# Side-chain swaps in a minibinder against a minor fimbrial subunit

The target, a minor fimbrial subunit from Enterobacteriaceae, posed a problem of backbone pairing as well as side-chain fit. Its site consisted largely of β-strands, whose amides and carbonyls needed hydrogen-bond partners amid interspersed nonpolar and polar side chains. The binder was a 66-residue miniprotein.

Target sequence, possibly a single domain: MLKPSLKIAFCLALFSAAVQADPLISVTGNVVASPCTVDTNTVNKTVDLGSLQRLDLQNAGEGGDWHDFELLLTNCPLGTVTVKAQLSGTPAPGDATAWQNSGSSGNMALRITSRDHLTIIAPGSSLTSNVNTSNRTASFLLSAKMFTPQGNAVAGTFQSVMNVDFTWQ

Starting binder: EDPYYLLLKAVKEINEKARKKGLQPVPIIFIKAGGGPEIKDVEVEFLSEEEDSITYRLRIRLKKKQ

This is the structural model for those sequences.
Amino acid sequence: MLKPSLKIAFCLALFSAAVQADPLISVTGNVVASPCTVDTNTVNKTVDLGSLQRLDLQNAGEGGDWHDFELLLTNCPLGTVTVKAQLSGTPAPGDATAWQNSGSSGNMALRITSRDHLTIIAPGSSLTSNVNTSNRTASFLLSAKMFTPQGNAVAGTFQSVMNVDFTWQ
Amino acid sequence: EDPYYLLLKAVKEINEKARKKGLQPVPIIFIKAGGGPEIKDVEVEFLSEEEDSITYRLRIRLKKKQ
Repeated sequence: MLKPSLKIAFCLALFSAAVQADPLISVTGNVVASPCTVDTNTVNKTVDLGSLQRLDLQNAGEGGDWHDFELLLTNCPLGTVTVKAQLSGTPAPGDATAWQNSGSSGNMALRITSRDHLTIIAPGSSLTSNVNTSNRTASFLLSAKMFTPQGNAVAGTFQSVMNVDFTWQ
Repeated sequence: EDPYYLLLKAVKEINEKARKKGLQPVPIIFIKAGGGPEIKDVEVEFLSEEEDSITYRLRIRLKKKQ
């Protein structure tokens, strides 16, 4: 452990221009084997939460309207019983149960829940769905909204990315 | 042209690599509000490729607000 002093000198010389970076969303995902086919409308889905301009959210926990969406799997082989969905993304600052807003709106985050709004689905959650043997499909019925975990939302843009990795059990 | 063309192109790249390994494509869900996101660039980095899996990173650069 005799070489700690060399690292300090490199850090000071390199970052005169850090102020110029464009906004960036960075998401890591895993592709693993899945017995079912991911439906075409699920592979690249955009969920539009409406207008941010009308949300003047002051108090912690306040949010916009819920917007339902579905993740659909088809052509599940005979003997497939359940499908697991691993949901990944960046947790919101100060609320690990919410998803980061990568847009410019301050103190805003994404809440994702089950369709009935009773189960909070945080980044890193794993969901399980039973395969419907009549039509060989599995689906995950979800809902999303913007909200302000700490209150005092600041106007701006709102964007978030969720990756979904499917596995079989 | 679809305003999310760059994202679709990046997702296609991931799914083509997955298909070559016999893996299913994965969904990427873009959630937005307000004036909508303007995507400047999308880059895919493959972090690891195993026999039965691929780990990747998406970097989505957004255009600055006006």

All structures were predicted, and every binding outcome was computed from them rather than measured.

In the starting model, the binder's first strand paired with target V43–L49 on one side and target S160–V164 on the other. Its third strand ran along target P23–V31. Each mutant was made from the best design so far and compared with it.

## I31W, K32E, R57Y and L62K

The mutant carrying I31W, K32E, R57Y and L62K was predicted to bind more loosely than the starting design and was dropped. In the first strand, I31 had rested against target V47, L49 and L110, and K32 had formed a salt bridge with target D48. In the third, L62 had contacted target P23, I25 and Q159, while R57 only grazed the target. The mutant could not be placed reliably, so crowding by tryptophan and misplaced charges remained only possible causes.

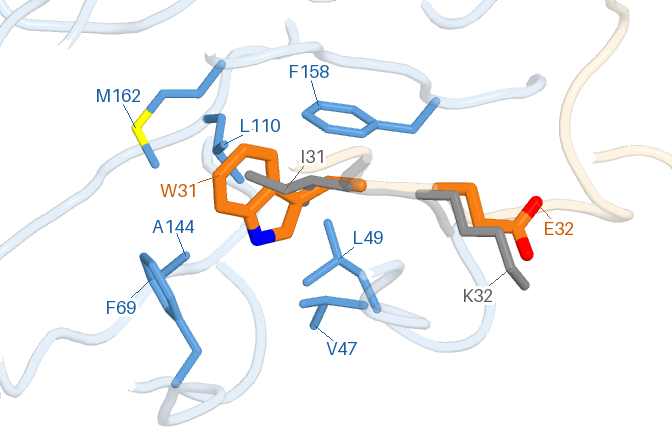
Binder swaps I31W and K32E, with old side chains in gray, new ones in orange, and target residues including V47, L49 and L110 in blue. Throughout, dashed lines are the polar contacts of just the one model drawn; only those that persist from model to model count as bonds in the text.

## Y56L and R57T

Y56L and R57T, placed in the third strand, shifted predicted binding unfavorably and were not kept. Y56 had covered target G29 and V31 and hydrogen-bonded to target N163, whereas R57 had brushed target S26–T28. No dependable pose emerged. Losing the aromatic ring may have mattered, but its effect was not isolated.

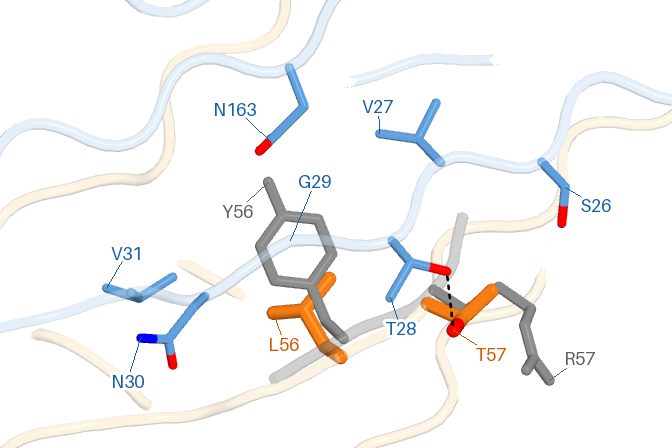
Binder swaps Y56L and R57T beside target S26–V31 and N163.

## I31N and K32E

The outcome of I31N with K32E was no real change in predicted binding, and the starting design stayed. N31 gave up the isoleucine's nonpolar contacts, hydrogen-bonded to target Q159 and took over the backbone bonds that K32 had made with target V47 and L49. E32 formed a salt bridge with target R54, replacing that with target D48. The strand appeared to have slipped by one residue, which may have accommodated both polar side chains.

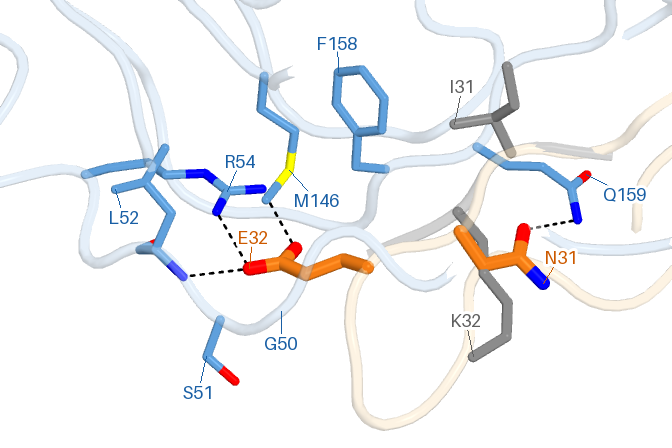
Binder swaps K32E and I31N with target S51, L52, R54, M146 and Q159.

## I28F

With I28F, predicted binding was on par with the starting design, which was retained. The first-strand phenylalanine reached target V27, and its backbone paired with target K45 as well as V43. Binder P27 lost its backbone bond to target V164, perhaps offsetting these additions.

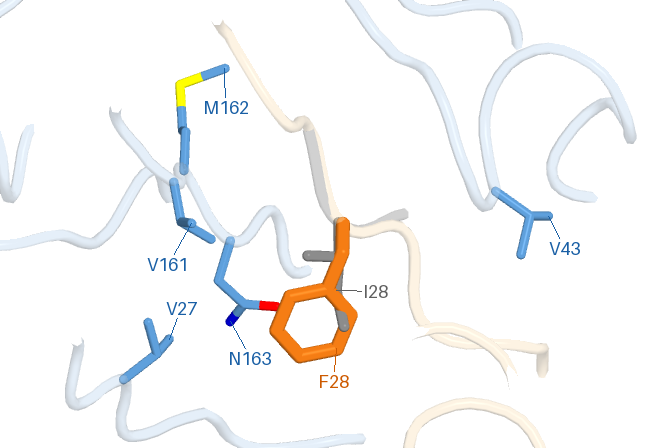
Binder swap I28F among target V27, V43 and V161–N163.

## Q24G and G35N

Q24G and G35N, introduced into the loops flanking the first strand, shifted predicted binding strongly in the binder's favor. Q24 had leaned on target S34 and C36, whereas G24 made a backbone hydrogen bond with target V32. Glycine's conformational freedom plausibly allowed this pairing. G35 had lacked any stable contact and N35 only skimmed target T157, although neither swap was tested alone. Both were carried forward.

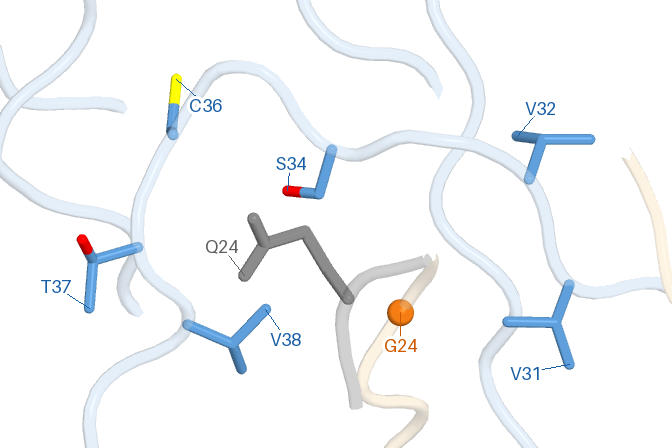
Binder swap Q24G near target V31, V32, S34 and C36.

## A18M, I31Y, P37I and Y56H

The outcome of A18M, I31Y, P37I and Y56H was a large loss of predicted binding, and all were discarded. Helical A18 and third-strand Y56 had both touched target V31, while loop residue P37 had lain against target T157 and Q159. Tyrosine may have been too bulky for the nonpolar site of binder I31, but without a trustworthy pose no single swap could be blamed.

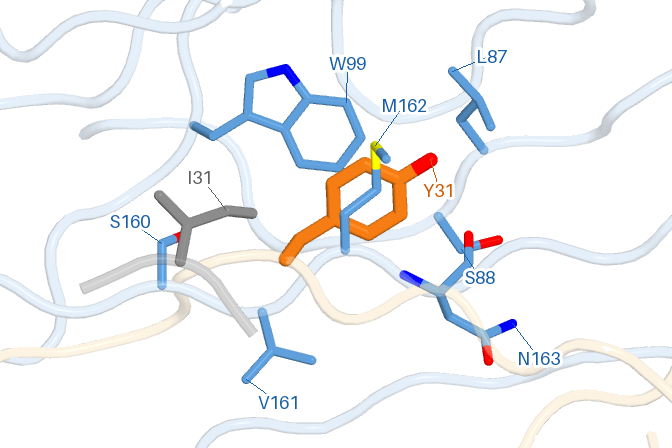
Binder swap I31Y, laid onto the earlier design's pose, with target L87, W99 and S160–N163.

## P25R, I31V, N35D and I54Q

The mutant with P25R, I31V, N35D and I54Q was predicted to bind far more loosely than the best design so far and was set aside. Loop residue R25 added a hydrogen bond to the backbone of target V38, and D35 made no lasting contact. Binder V31 retained the isoleucine's partners, and Q54 preserved the backbone bond to target V31. These contacts did not explain the loss.

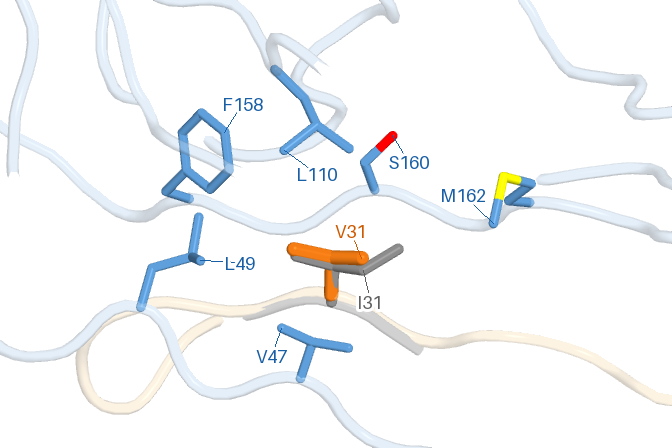
Binder swap I31V facing target V47, L49, L110 and S160.

## I28E and K32H

I28E and K32H, placed in the first strand, shifted predicted binding sharply downward and were rejected. E28 paired through its backbone with target V43 and K45, which I28 had only grazed in this background, but binder P27 lost its bond to target V164. H32 kept its backbone pairing and touched target D48 without a salt bridge. Histidine is mostly uncharged at neutral pH, so the lost charge pairing may have contributed.

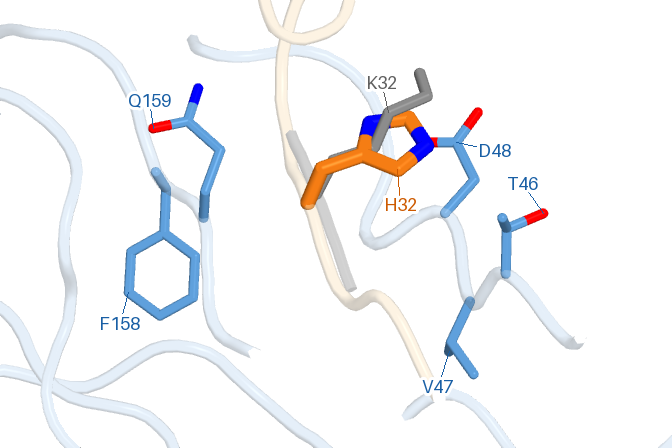
Binder swap K32H beside target T46, V47, D48 and Q159.

## G36S

The outcome of G36S was a loss of predicted binding, so glycine stayed. This loop position made only glancing contact near target Q159 before and after the swap, leaving the result unexplained.

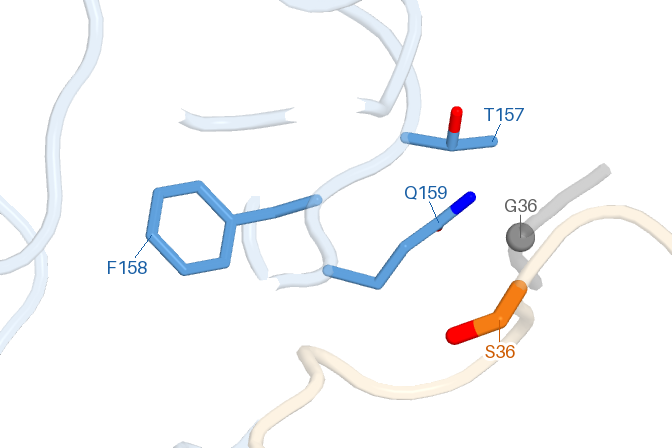
Binder swap G36S next to target T157, F158 and Q159.

## P27G and Y56F

The mutant with P27G and Y56F was predicted to bind more tightly and became the best design so far. G27 surrendered the proline's packing against target T42, V43, V164 and F166 but kept its backbone bond to target V164. Its neighbor I28 gained a backbone bond to target K45 and contact with target N163. F56 still covered target G29 and V31, without the tyrosine's hydrogen bond to target N163. Proline often distorts strands, so its removal may have eased pairing, though the credit could not be divided.

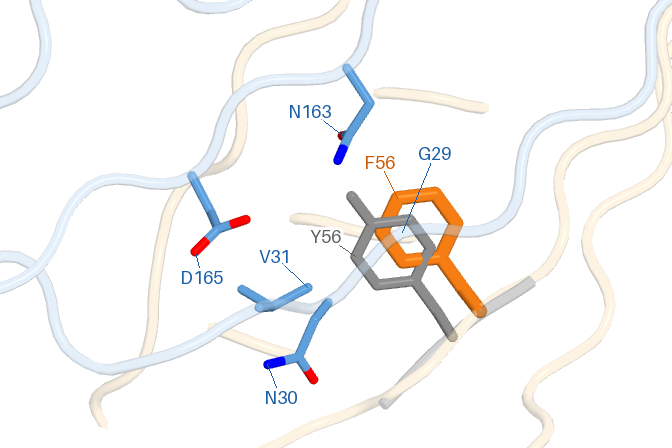
Binder swap Y56F with target G29, V31 and N163.

## L58F

L58F, when placed in the best design so far, shifted predicted binding unfavorably and was dropped. Leucine and phenylalanine made the same backbone bond from the third strand to target V27. The ring gained no packing, and the contacts offered no reason for the decline.

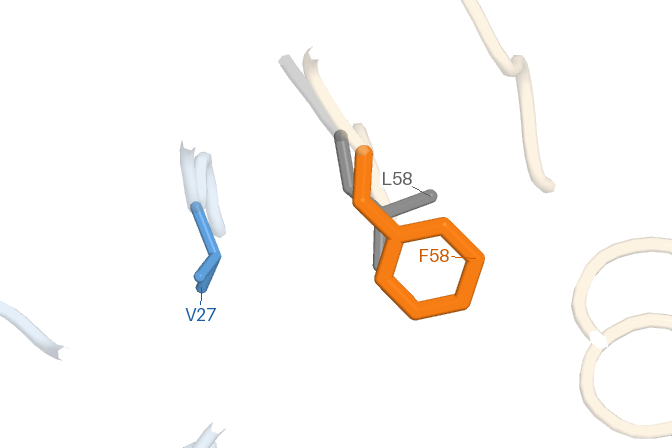
Binder swap L58F beside target V27.

## N15D and F56H

The outcome of N15D with F56H was a large loss of predicted binding, and neither was kept. Helical N15 had scarcely reached target V43, whereas F56 had lain over target G29 and V31. The mutant's position on the target was uncertain. A polar imidazole may have suited that nonpolar patch poorly, but an effect of the new aspartate could not be excluded.

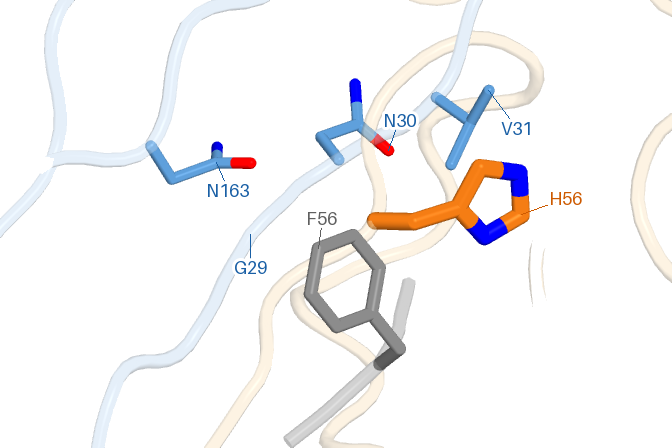
Binder swap F56H, laid onto the earlier design's pose, with target G29–V31 and N163.

## L62F

The L62F mutant was predicted to bind about as well as the best design so far and was not adopted. At the end of the third strand, phenylalanine reproduced the leucine's backbone bond to target P23 and its packing against target P23, I25 and Q159. This patch apparently accepted either hydrophobic side chain.

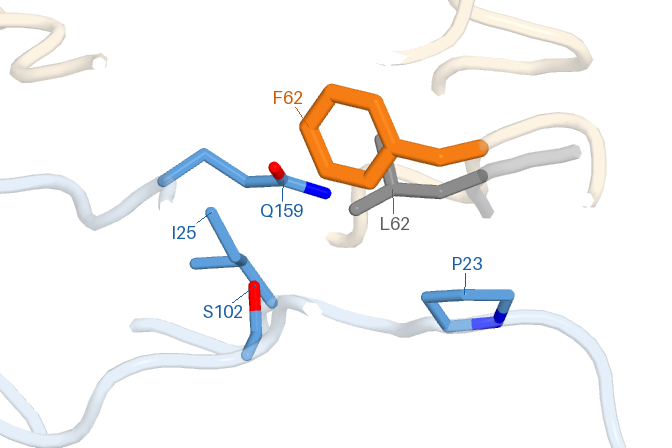
Binder swap L62F among target P23, I25, S102 and Q159.

## V26Y and K40R

V26Y and K40R together weakened predicted binding greatly and were discarded. Just before the first strand, V26 had contacted target V31 and D165. Y26 instead packed against and hydrogen-bonded to target N163, which binder I28 no longer touched. Second-strand R40 preserved the salt bridge to target D22, making the bulky tyrosine the likelier, though unproven, cause.

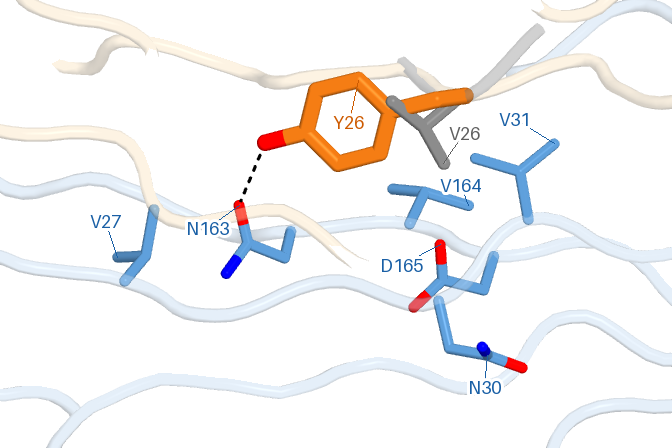
Binder swap V26Y near target V31, N163 and D165.

## I31L and K65T

The outcome of I31L with K65T was essentially unchanged predicted binding, and neither advanced. L31 held the backbone bond to target S160 and the packing against target V47 and L110, but not L49. Near the binder's C-terminus, T65 met target T157 as lysine had. Leucine's similar size and hydrophobicity probably made it an adequate substitute.

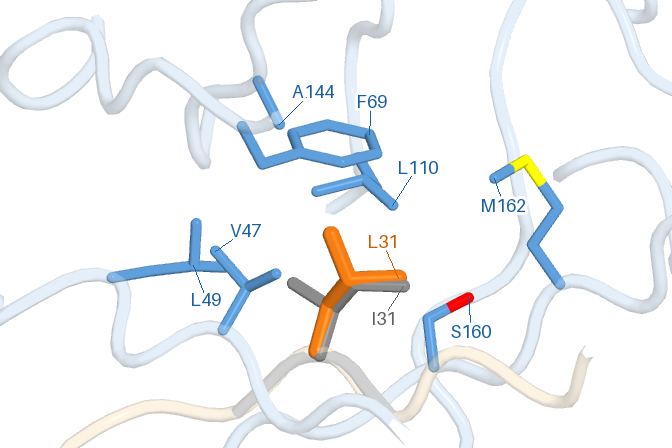
Binder swap I31L facing target V47, L49, L110 and S160.

## V26A

The V26A mutant was predicted to bind more tightly and was carried forward. Alanine kept contact with target V31 while releasing target D165, and the backbone of binder G27 gained a hydrogen bond to target N163. A smaller side chain may have let the adjoining backbone settle against the target, consistent with the poor result of the mutant containing tyrosine here.

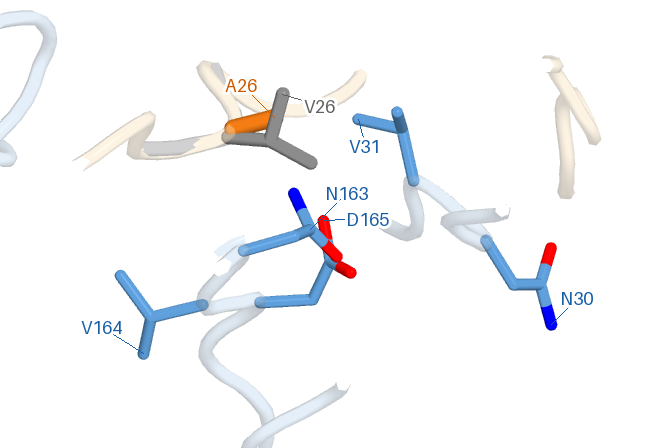
Binder swap V26A with target V31 and N163–D165.

## L8E, R19E, G27P and F56Y

L8E, R19E, G27P and F56Y, placed in the best design so far, shifted predicted binding very unfavorably and were rejected. In the helix, E8 still touched target N44, and position 19 remained unengaged. P27 recovered its packing but lost the glycine's backbone bond to target N163, while Y56 again bonded to that residue. Binder A26 lost contact with target V31. The decline agreed with the earlier gain from the opposite swaps at 27 and 56, although the glutamates may also have contributed.

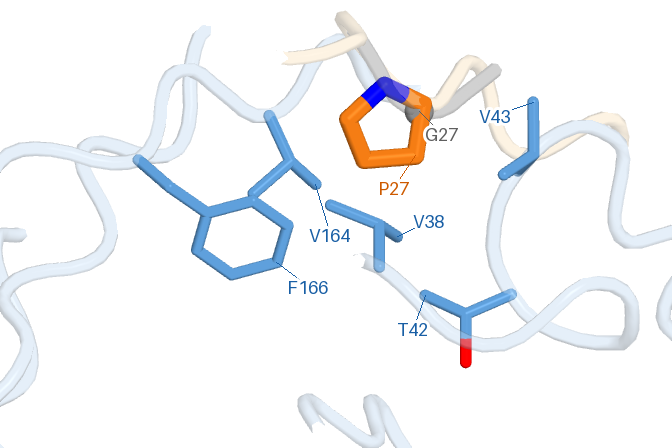
Binder swap G27P among target V38, T42, V43, V164 and F166.

## G36S, P37Q, L62F and K65E

The outcome of G36S, P37Q, L62F and K65E was a gain in predicted binding, and all were kept. Where P37 had simply rested on target T157 and Q159, Q37 hydrogen-bonded to both. K65 had no persistent contact in this background, but E65 bonded to target S104 and lay against target T157. F62 retained the leucine's partners, and S36 remained marginal. Since G36S alone had been unfavorable and L62F alone neutral, the new polar contacts were the likeliest source of the gain, though they were not isolated.

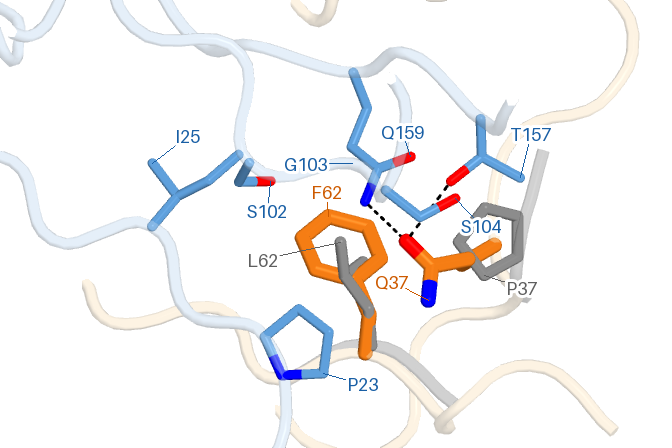
Binder swaps L62F and P37Q with target P23, I25, S104, T157 and Q159.

## The resulting binder and the target's preferences

The best design overall carried Q24G, V26A, P27G, G35N, G36S, P37Q, Y56F, L62F and K65E. It was predicted to bind far better than the starting design, with a confidently modelled interface.

Final binder: EDPYYLLLKAVKEINEKARKKGLGPAGIIFIKAGNSQEIKDVEVEFLSEEEDSITFRLRIRFKKEQ

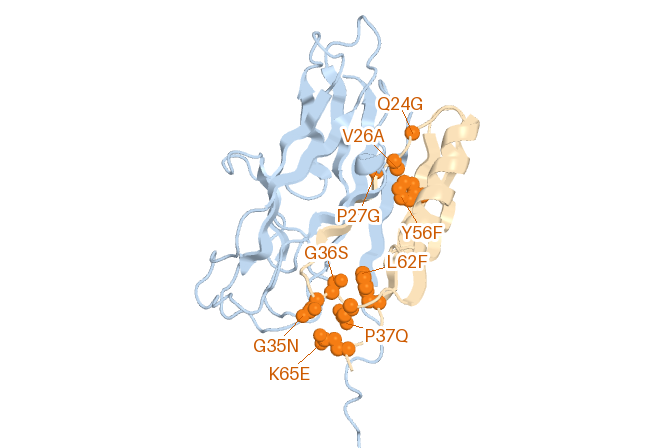
The whole final complex, with the target in pale blue, the binder in pale orange and side chains that differ from the start as orange spheres.

The predictions favored an interface carried by backbone pairing along binder positions 27–32 and 54–62. Small residues suited the entry to the first strand: alanine at 26, which was tested alone, and glycine at 24 and 27, which each arrived with another swap. The favored side chains were isoleucine or leucine at 31 against target V47 and L110, lysine at 32 beside target D48, phenylalanine at 56 over target G29 and V31, and leucine or phenylalanine at 62. Hydrogen-bonding residues at 37 and 65 appeared to suit the polar patch of target S104, T157 and Q159.

Single swaps argued against phenylalanine at binder position 58 and against serine introduced alone at 36. Less directly, the combined mutants argued against bulky aromatics at 26 or 31, proline at 27, histidine at 32, and histidine or leucine at 56. Added side-chain contact was not enough to improve predicted binding, and the gains instead coincided with new hydrogen bonds involving the binder's backbone.